Mutating a nanobody against a Flavobacteriales monooxygenase

The target is an antibiotic biosynthesis monooxygenase from Flavobacteriales, possibly a single domain of it.

Target sequence: MLDALIVRVVRLTFSPDKVAAFDALYGRFESRIQAQPGCRMVRAMKVSDHPCQRATLSFWETQEDLDTYRKSALFAEVWPAAKALFAAPPEAQSYELNGDVPGAIFGA

Starting nanobody: QVQLVESGGSLVQPGGSLRLSCAASGRSFSDYDMGWFRQAPGKEREFVAAISSFRGTTNYADSAKGRFTLSRDNTKNTVYLQMNSLKPDDTAVYYCAADLEGISNRRSSGWDYWGQGTQVTVSS

In silico complex, binder last:
């Protein structure tokens, strides 16, 4: 059983010619993001019936851990590269998860 | 890496207008979302407005909508907050902030770089 977490959802929109570049970019960075202090999981997701949209889902032990990642050299590398591919402004929300999340979700 | 200097804070009468400036130095200004926060005595620092490096998209606090306009000039590495129809409740120290992904973030603790602040006082 896991403690309550911060859940971050980021929704991204790409032009058709840029979405594959984003998938490749994310693939290069996923494990490094996963290794950030307090990161329990990060995944990219396709949006059903919207082939040029993606979302990222991540779980953080604390808001401070998420804030530290967003201020990191790693984020300063990945975010501008992703932003260069956007077709629309990103949308992001953080949630405070009340309750446990099964450990199998975090790649057991 | 990014240094921010606010200017333009002043004493103004209710109903008046004021323009704040934030000059950024350091590299990659064009990569940063820019924002304004304010802090009144005894209160928490609160979000006022942000402008994205992506197409200049803006986001305003409800208290600022319709009265304040945020703009950026990448050739001068500067953002401007035009404040119209000022009210006594707008009295605060105004802080410029910069963050790589700031446009979706209204919490001050999530923003990376900060200026020293400029005082705005609205009083008759």
């Amino acid at each position: 059983m896991l403690d309550a977490l911060i859940v971050r959802v980021v929704r991204l929109t790409f032009s058709p010619d840029k979405v594959a570049a984003f998938d490749a970019l994310y693939g290069r960075f996923e494990s490094r993001i996963q290794a950030q202090p307090g990161c329990r999981m990060v995944r990219a997701m396709k949006v059903s019936d919207h082939p040029c949209q993606r979302a990222t889902l991540s779980f953080w032990e604390t808001q401070e851990d998420l804030d530290t990642y967003r201020k990191s050299a790693l984020f300063a590398e990945v975010w501008p590269a992703a932003k260069a591919l956007f077709a629309a402004p990103p949308e992001a929300q953080s949630y405070e998860l009340n309750g446990d999340v099964p450990g199998a979700i975090f790649g057991a | 890496q990014v240094q921010l200097v606010e200017s333009g804070g002043s004493l103004v009468q209710p109903g008046g207008s004021l323009r704040l400036s934030c000059a950024a130095s350091g590299r990659s200004f064009s990569d940063y979302d820019m924002g304004w926060f304010r802090q009144a005595p005894g209160k928490e620092r609160e979000f006022v407005a942000a402008i994205s490096s992506f197409r200049g998209t803006t986001n305003y606090a409800d208290s600022a909508k319709g009265r304040f306009t945020l703009s950026r000039d990448n050739t001068k590495n500067t953002v401007y907050l035009q404040m119209n129809s000022l009210k006594p409740d707008d009295t605060a120290v105004y802080y410029c902030a910069a963050d790589l992904e700031g446009i979706s973030n209204r919490r001050s603790s999530g923003w990376d770089y900060w200026g020293q602040g400029t005082q705005v006082t609205v009083s008759s």

The site spans helical residues, including R70, K71, F75, W79 and K83, strand residues such as R8 and A92, and a loop from F86 to P90. Numbering runs sequentially along each chain rather than by an antibody scheme. All structures and binding effects here come from computation, not measurement.

Each step mutates the reference, meaning the best nanobody so far, and is compared with it. Mutations carry forward only when they give a new reference.

Step 1. Problem: What happens with G102W, S109K and G110R in CDR3? Solution: The variant ranks far lower and cannot be placed with confidence. G102 originally grazes target R70, while the backbones of S109 and G110 hydrogen-bond to target K71 and R70. Added bulk and positive charge may clash with this basic patch, but no single mutation can be blamed.

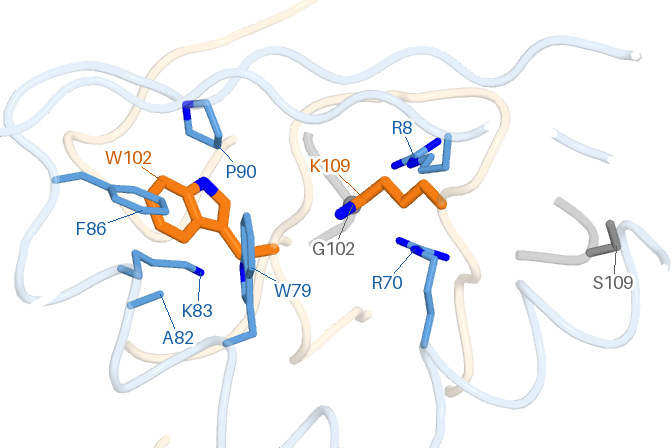
G102W and S109K laid onto the earlier pose near target R8, R70 and W79, with old side chains gray, new ones orange and target residues blue. These views use one predicted model apiece and draw its polar contacts as dashes; the text counts only contacts that most of the models share.

Step 2. Problem: How do L100N, S104G and S109D fare in CDR3? Solution: Binding is much less likely, by the model, and no reliable pose emerges. In the reference, L100 rests against target F75 and A76, S104 touches target A92, and the S109 backbone bonds to target K71. Lost nonpolar contact is one possible cause.

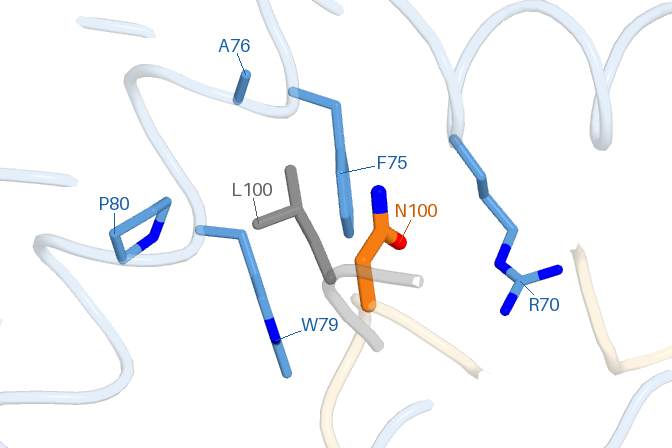
L100N with target R70, F75, A76, W79 and P80.

Step 3. Problem: What does F54Y do in CDR2? Solution: The modelled interaction gets weaker. F54 lies against target K83 and F86 through P89. Tyrosine gains a hydrogen bond to the target A87 backbone but keeps only the packing with A88 and P89, apparently a poor trade in this setting.

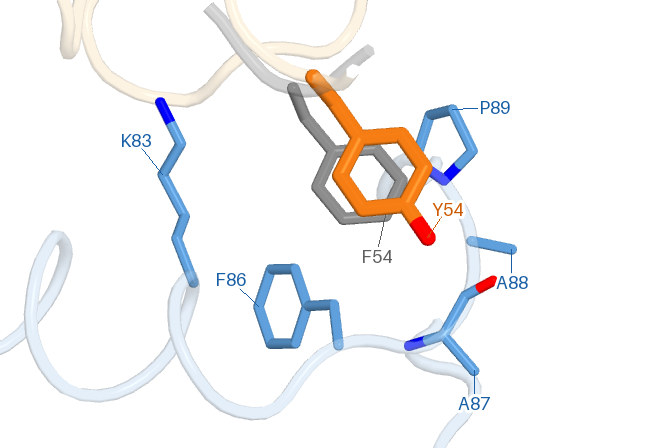
F54Y with target K83 and F86 through P89.

Step 4. Problem: What follows from D31L in CDR1, R55W in CDR2 and R107T in CDR3? Solution: The variant is far inferior by the score. Beforehand, the D31 backbone bonds to target K83, R55 bonds to the target A87 backbone, and R107 touches target Q63. Afterwards the pose is too uncertain to show which change matters.

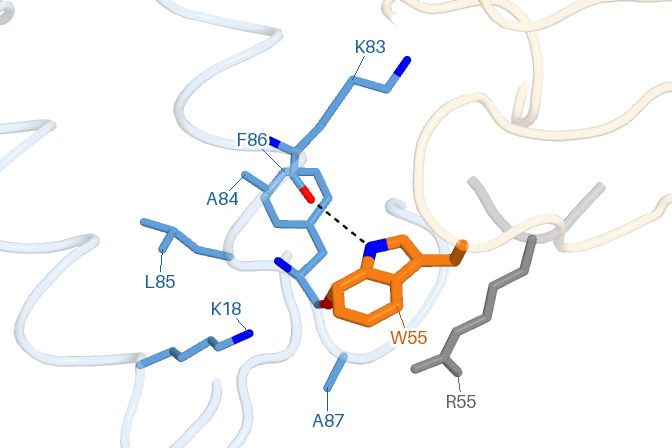
R55W with target K18 and K83 through A87.

Step 5. Problem: What does L100N do alone in CDR3? Solution: It is expected to be a much weaker binder, with no dependable placement. Asparagine is similar in size to leucine but polar, so it probably suits the nonpolar surface of target F75 and A76 badly. This mutation could by itself account for step 2.

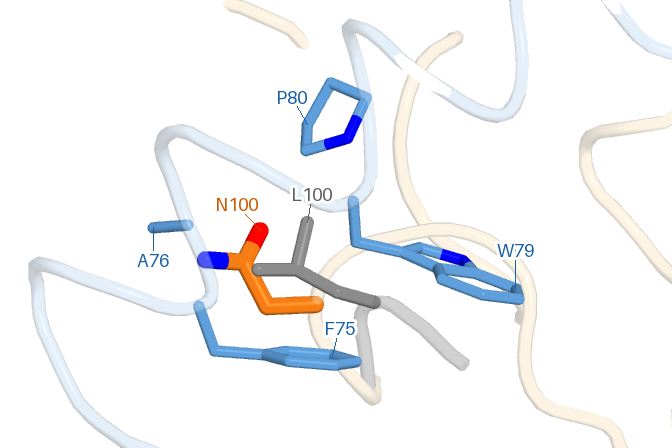
L100N laid onto the earlier pose beside target F75, A76, W79 and P80.

Step 6. Problem: How does E101M affect CDR3? Solution: It ranks about level with the reference. Glutamate forms salt bridges with target R8 and R70 and lies against F75 and W79. Methionine gives up the bridges, keeps the aromatic contacts, reaches target V10 and moves its backbone hydrogen bond from R70 to W79. Nonpolar packing may offset the lost charge pairing.

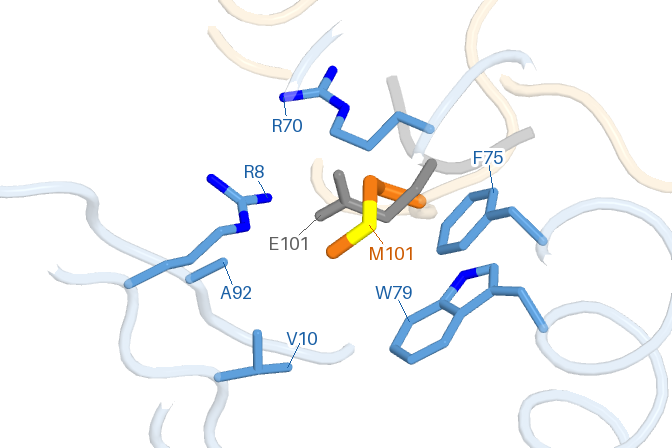
E101M with target R8, V10, R70, F75 and W79.

Step 7. Problem: What comes of D31Q in CDR1? Solution: The variant is expected to be a stronger binder and becomes the reference. Both residues bond to target K83 through their backbone, and nanobody F54 loses its contact with target A87, so the contacts do not explain the gain.

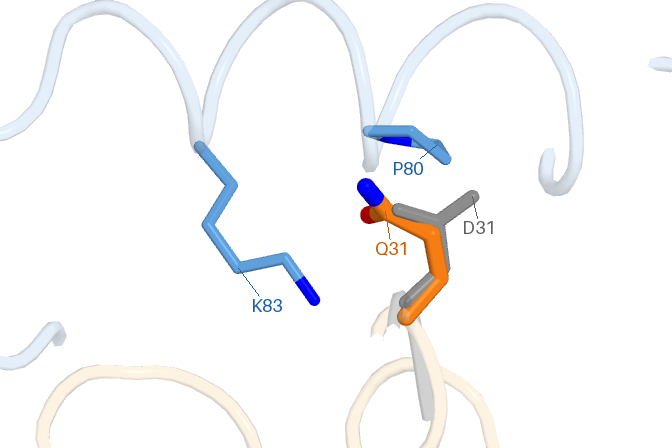
D31Q with target P80 and K83.

Step 8. Problem: With Q31 in place, what does F54Y do in CDR2? Solution: It ranks far lower, and the model cannot settle on a pose. The added hydroxyl may disturb how the ring fits against target K83, F86, A88 and P89.

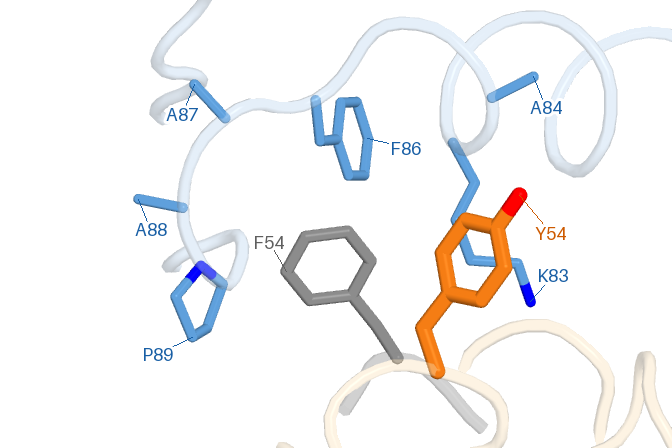
F54Y laid onto the earlier pose near target K83 and F86 through P89.

Step 9. Problem: What is the effect of S53Y in CDR2? Solution: The modelled interaction gets stronger, and this becomes the reference. Serine hydrogen-bonds to target K83, whereas tyrosine lies against K83 and P90, plausibly benefiting from their hydrocarbon surfaces. The pose shifts: nanobody Q31 reaches target P80, the L100 backbone bonds to K83, F54 trades K83 and F86 for A87, and R55 loses its bond to A87.

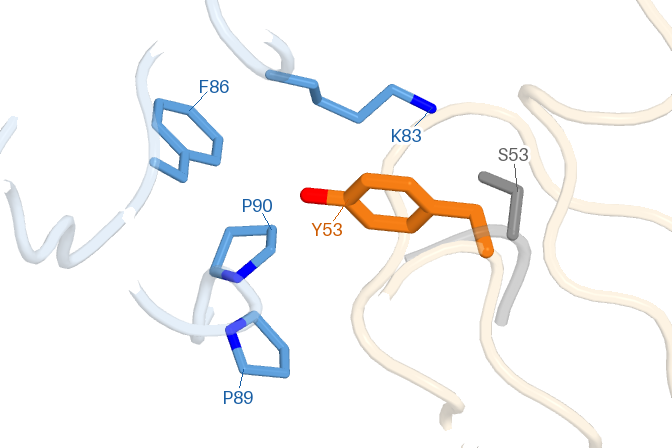
S53Y with target K83, F86, P89 and P90.

Step 10. Problem: How does I103G play out in CDR3? Solution: The variant is about as likely to bind, by the model. Isoleucine covers target P90, E91 and A92, while glycine only brushes P90. That packing seems dispensable, though new contact between nanobody Y113 and target K71 may compensate.

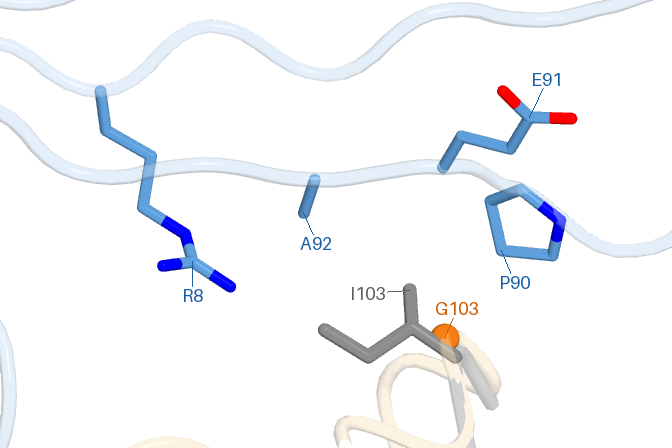
I103G with target R8, P90, E91 and A92.

Step 11. Problem: What does Y113L do at the end of CDR3? Solution: It is inferior by the score. Tyrosine only skims target K71, and leucine makes no lasting contact. Neighbouring nanobody D112 also loses its packing against target R70, so the ring may help position the loop.

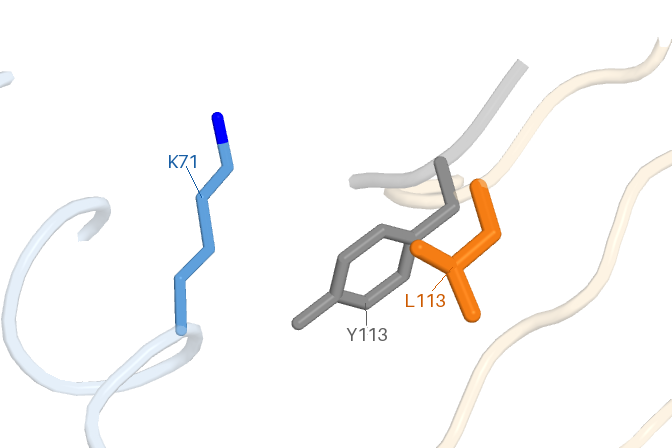
Y113L with target K71.

Step 12. Problem: What results from E101Y in CDR3? Solution: A much weaker binder is expected. Tyrosine contacts target R8, V10, R70, F75 and W79, but the salt bridges disappear, as does the backbone bond from nanobody G110 to target R70. Since methionine tolerably gives up the same bridges in step 6, the bulky, rigid ring is the likelier problem.

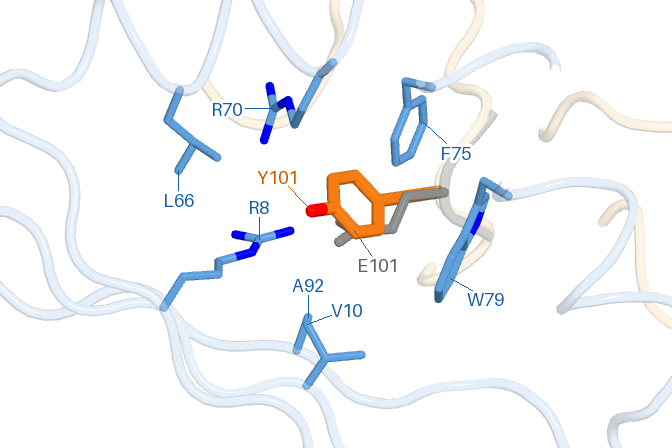
E101Y with target R8, V10, R70, F75 and W79.

Step 13. Problem: How do Q31D in CDR1, Y53S in CDR2 and I103F in CDR3 act together? Solution: The variant ranks far lower and has no trustworthy pose. It undoes both adopted mutations, removing side chains that contact target P80, K83 and P90. What remains is the starting sequence plus I103F, so the failure to settle suggests that phenylalanine also fits poorly beside target P90 through A92.

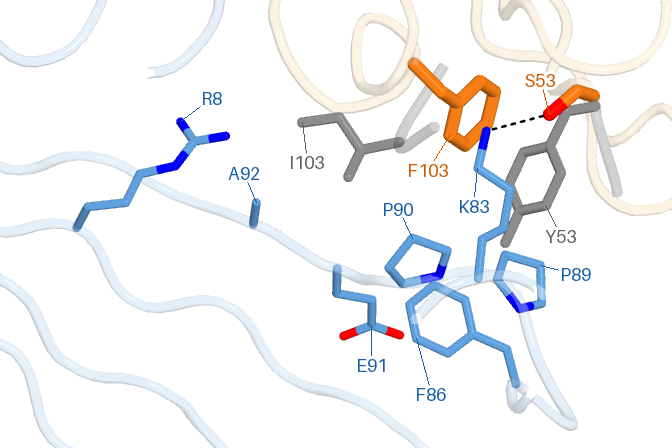
I103F and Y53S with target R8, K83 and P89 through A92.

Step 14. Problem: What happens when F54Y in CDR2 joins D99N and G110D in CDR3? Solution: The variant is superior by the score, and all three mutations enter the reference. Y54 keeps the packing against target A87, A88 and P89 and adds a hydrogen bond to the A87 backbone. N99 no longer contacts the target, and both it and nanobody E101 lose salt bridges to target R70. D110 forms a salt bridge with target R8, while the S109 backbone replaces that of G110 in bonding to R70. The new charge pair may help, as may the pose shifted since step 9, but no mutation can be credited separately.

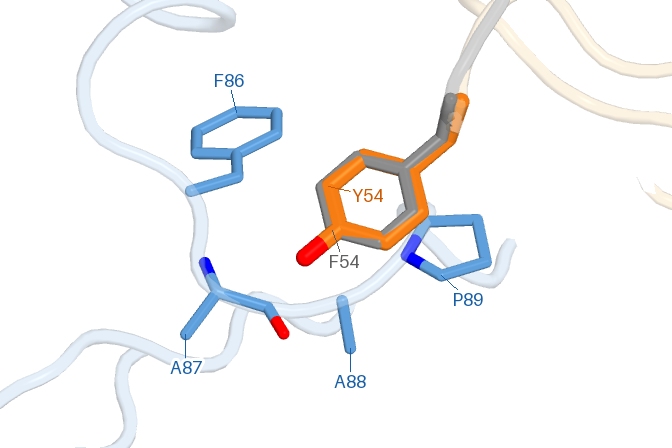
F54Y with target F86 through P89.

Step 15. Problem: What do L100K, I103G and R107K do to CDR3? Solution: By the model, binding is far less likely and the placement unresolved. In the reference, L100 meets target F75, A76 and P80, I103 covers P90 through A92, and R107 bonds to Q93. Given steps 5 and 10, a charge at position 100 is the leading suspect, though it is not tested alone.

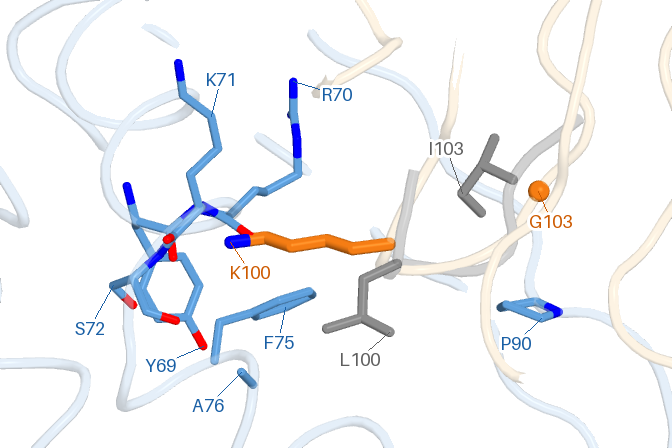
L100K and I103G laid onto the earlier pose near target R70, F75, A76 and P90.

Step 16. Problem: What does Q31N do in CDR1? Solution: The modelled interaction is essentially unchanged. The shorter amide keeps the backbone bond to target K83 but loses glutamine's side-chain bond to K83 and its contact with P80, so those extras appear to matter little.

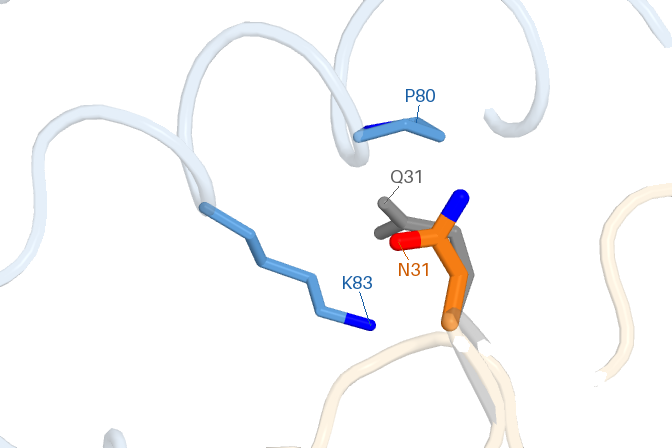
Q31N with target P80 and K83.

Step 17. Problem: How does D112Y fare in CDR3? Solution: It is far inferior by the score, with no convincing pose. Aspartate sits near the like-charged target D67, but it also lies against target R70 and K71 and forms a salt bridge with R70. Tyrosine removes the charge and adds bulk, and either could be responsible.

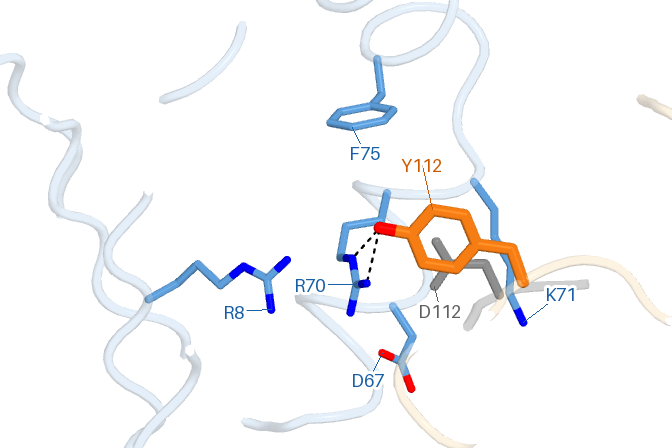
D112Y with target D67, R70 and K71.

Step 18. Problem: What comes of Y113W in CDR3? Solution: Its rank is much the same. Tryptophan rests against target K71, as tyrosine does in this reference. Together with step 11, this suggests that either aromatic ring serves better than leucine.

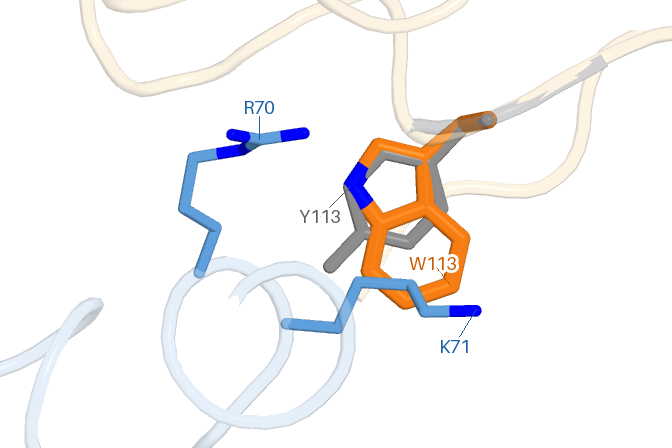
Y113W with target R70 and K71.

Step 19. Problem: What is the effect of D112Q in CDR3? Solution: The modelled interaction gets much weaker. Glutamine still touches target R70 and K71 and bonds to the R70 backbone, but cannot form aspartate's salt bridge. Nanobody E101 regains a bridge to R70, evidently without making up the loss. Both neutral replacements do badly, which points to a need for a short acidic side chain.

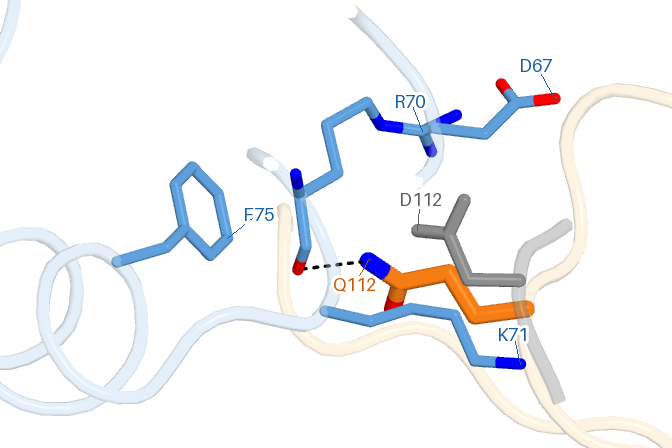
D112Q with target D67, R70, K71 and F75.

The best design overall comes from step 14 and carries D31Q, S53Y, F54Y, D99N and G110D. It ranks far higher than the start, and its interface is predicted with confidence.

Final nanobody: QVQLVESGGSLVQPGGSLRLSCAASGRSFSQYDMGWFRQAPGKEREFVAAISYYRGTTNYADSAKGRFTLSRDNTKNTVYLQMNSLKPDDTAVYYCAANLEGISNRRSSDWDYWGQGTQVTVSS

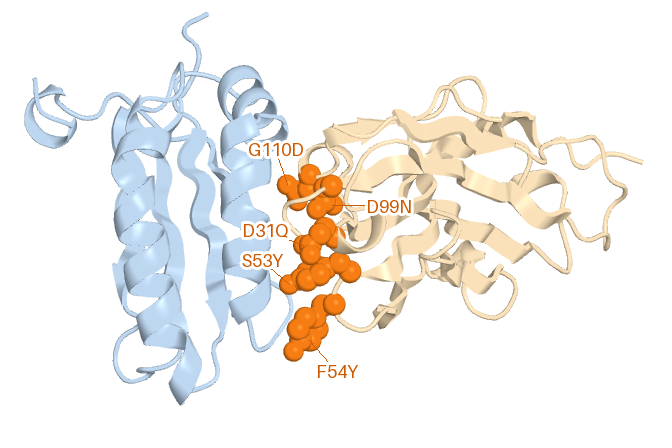
The final complex, with the target pale blue, the nanobody pale orange and side chains that differ from the start as orange spheres.

The predictions favor a binder that offers acids to the target's arginines and well-fitted nonpolar surfaces nearby. In CDR3, that means leucine at 100 against target F75, A76 and P80, aspartate at 112 against R70, and an aromatic ring at 113 beside K71. Position 101 suits a flexible chain by target F75 and W79, with glutamate also pairing with R8. Aspartate at 110 pairs with R8 too, though its benefit is not isolated.

Around target K83 and P90, the predictions favor a neutral amide at nanobody position 31 and tyrosine at 53. Position 54 lays a ring on the target loop, with tyrosine favored only in the final combination. They argue against polar residues at 100, tyrosine at 101, loss of the acid at 112 and, less certainly, a ring at 103 or added bulk and positive charge near target R70 and K71.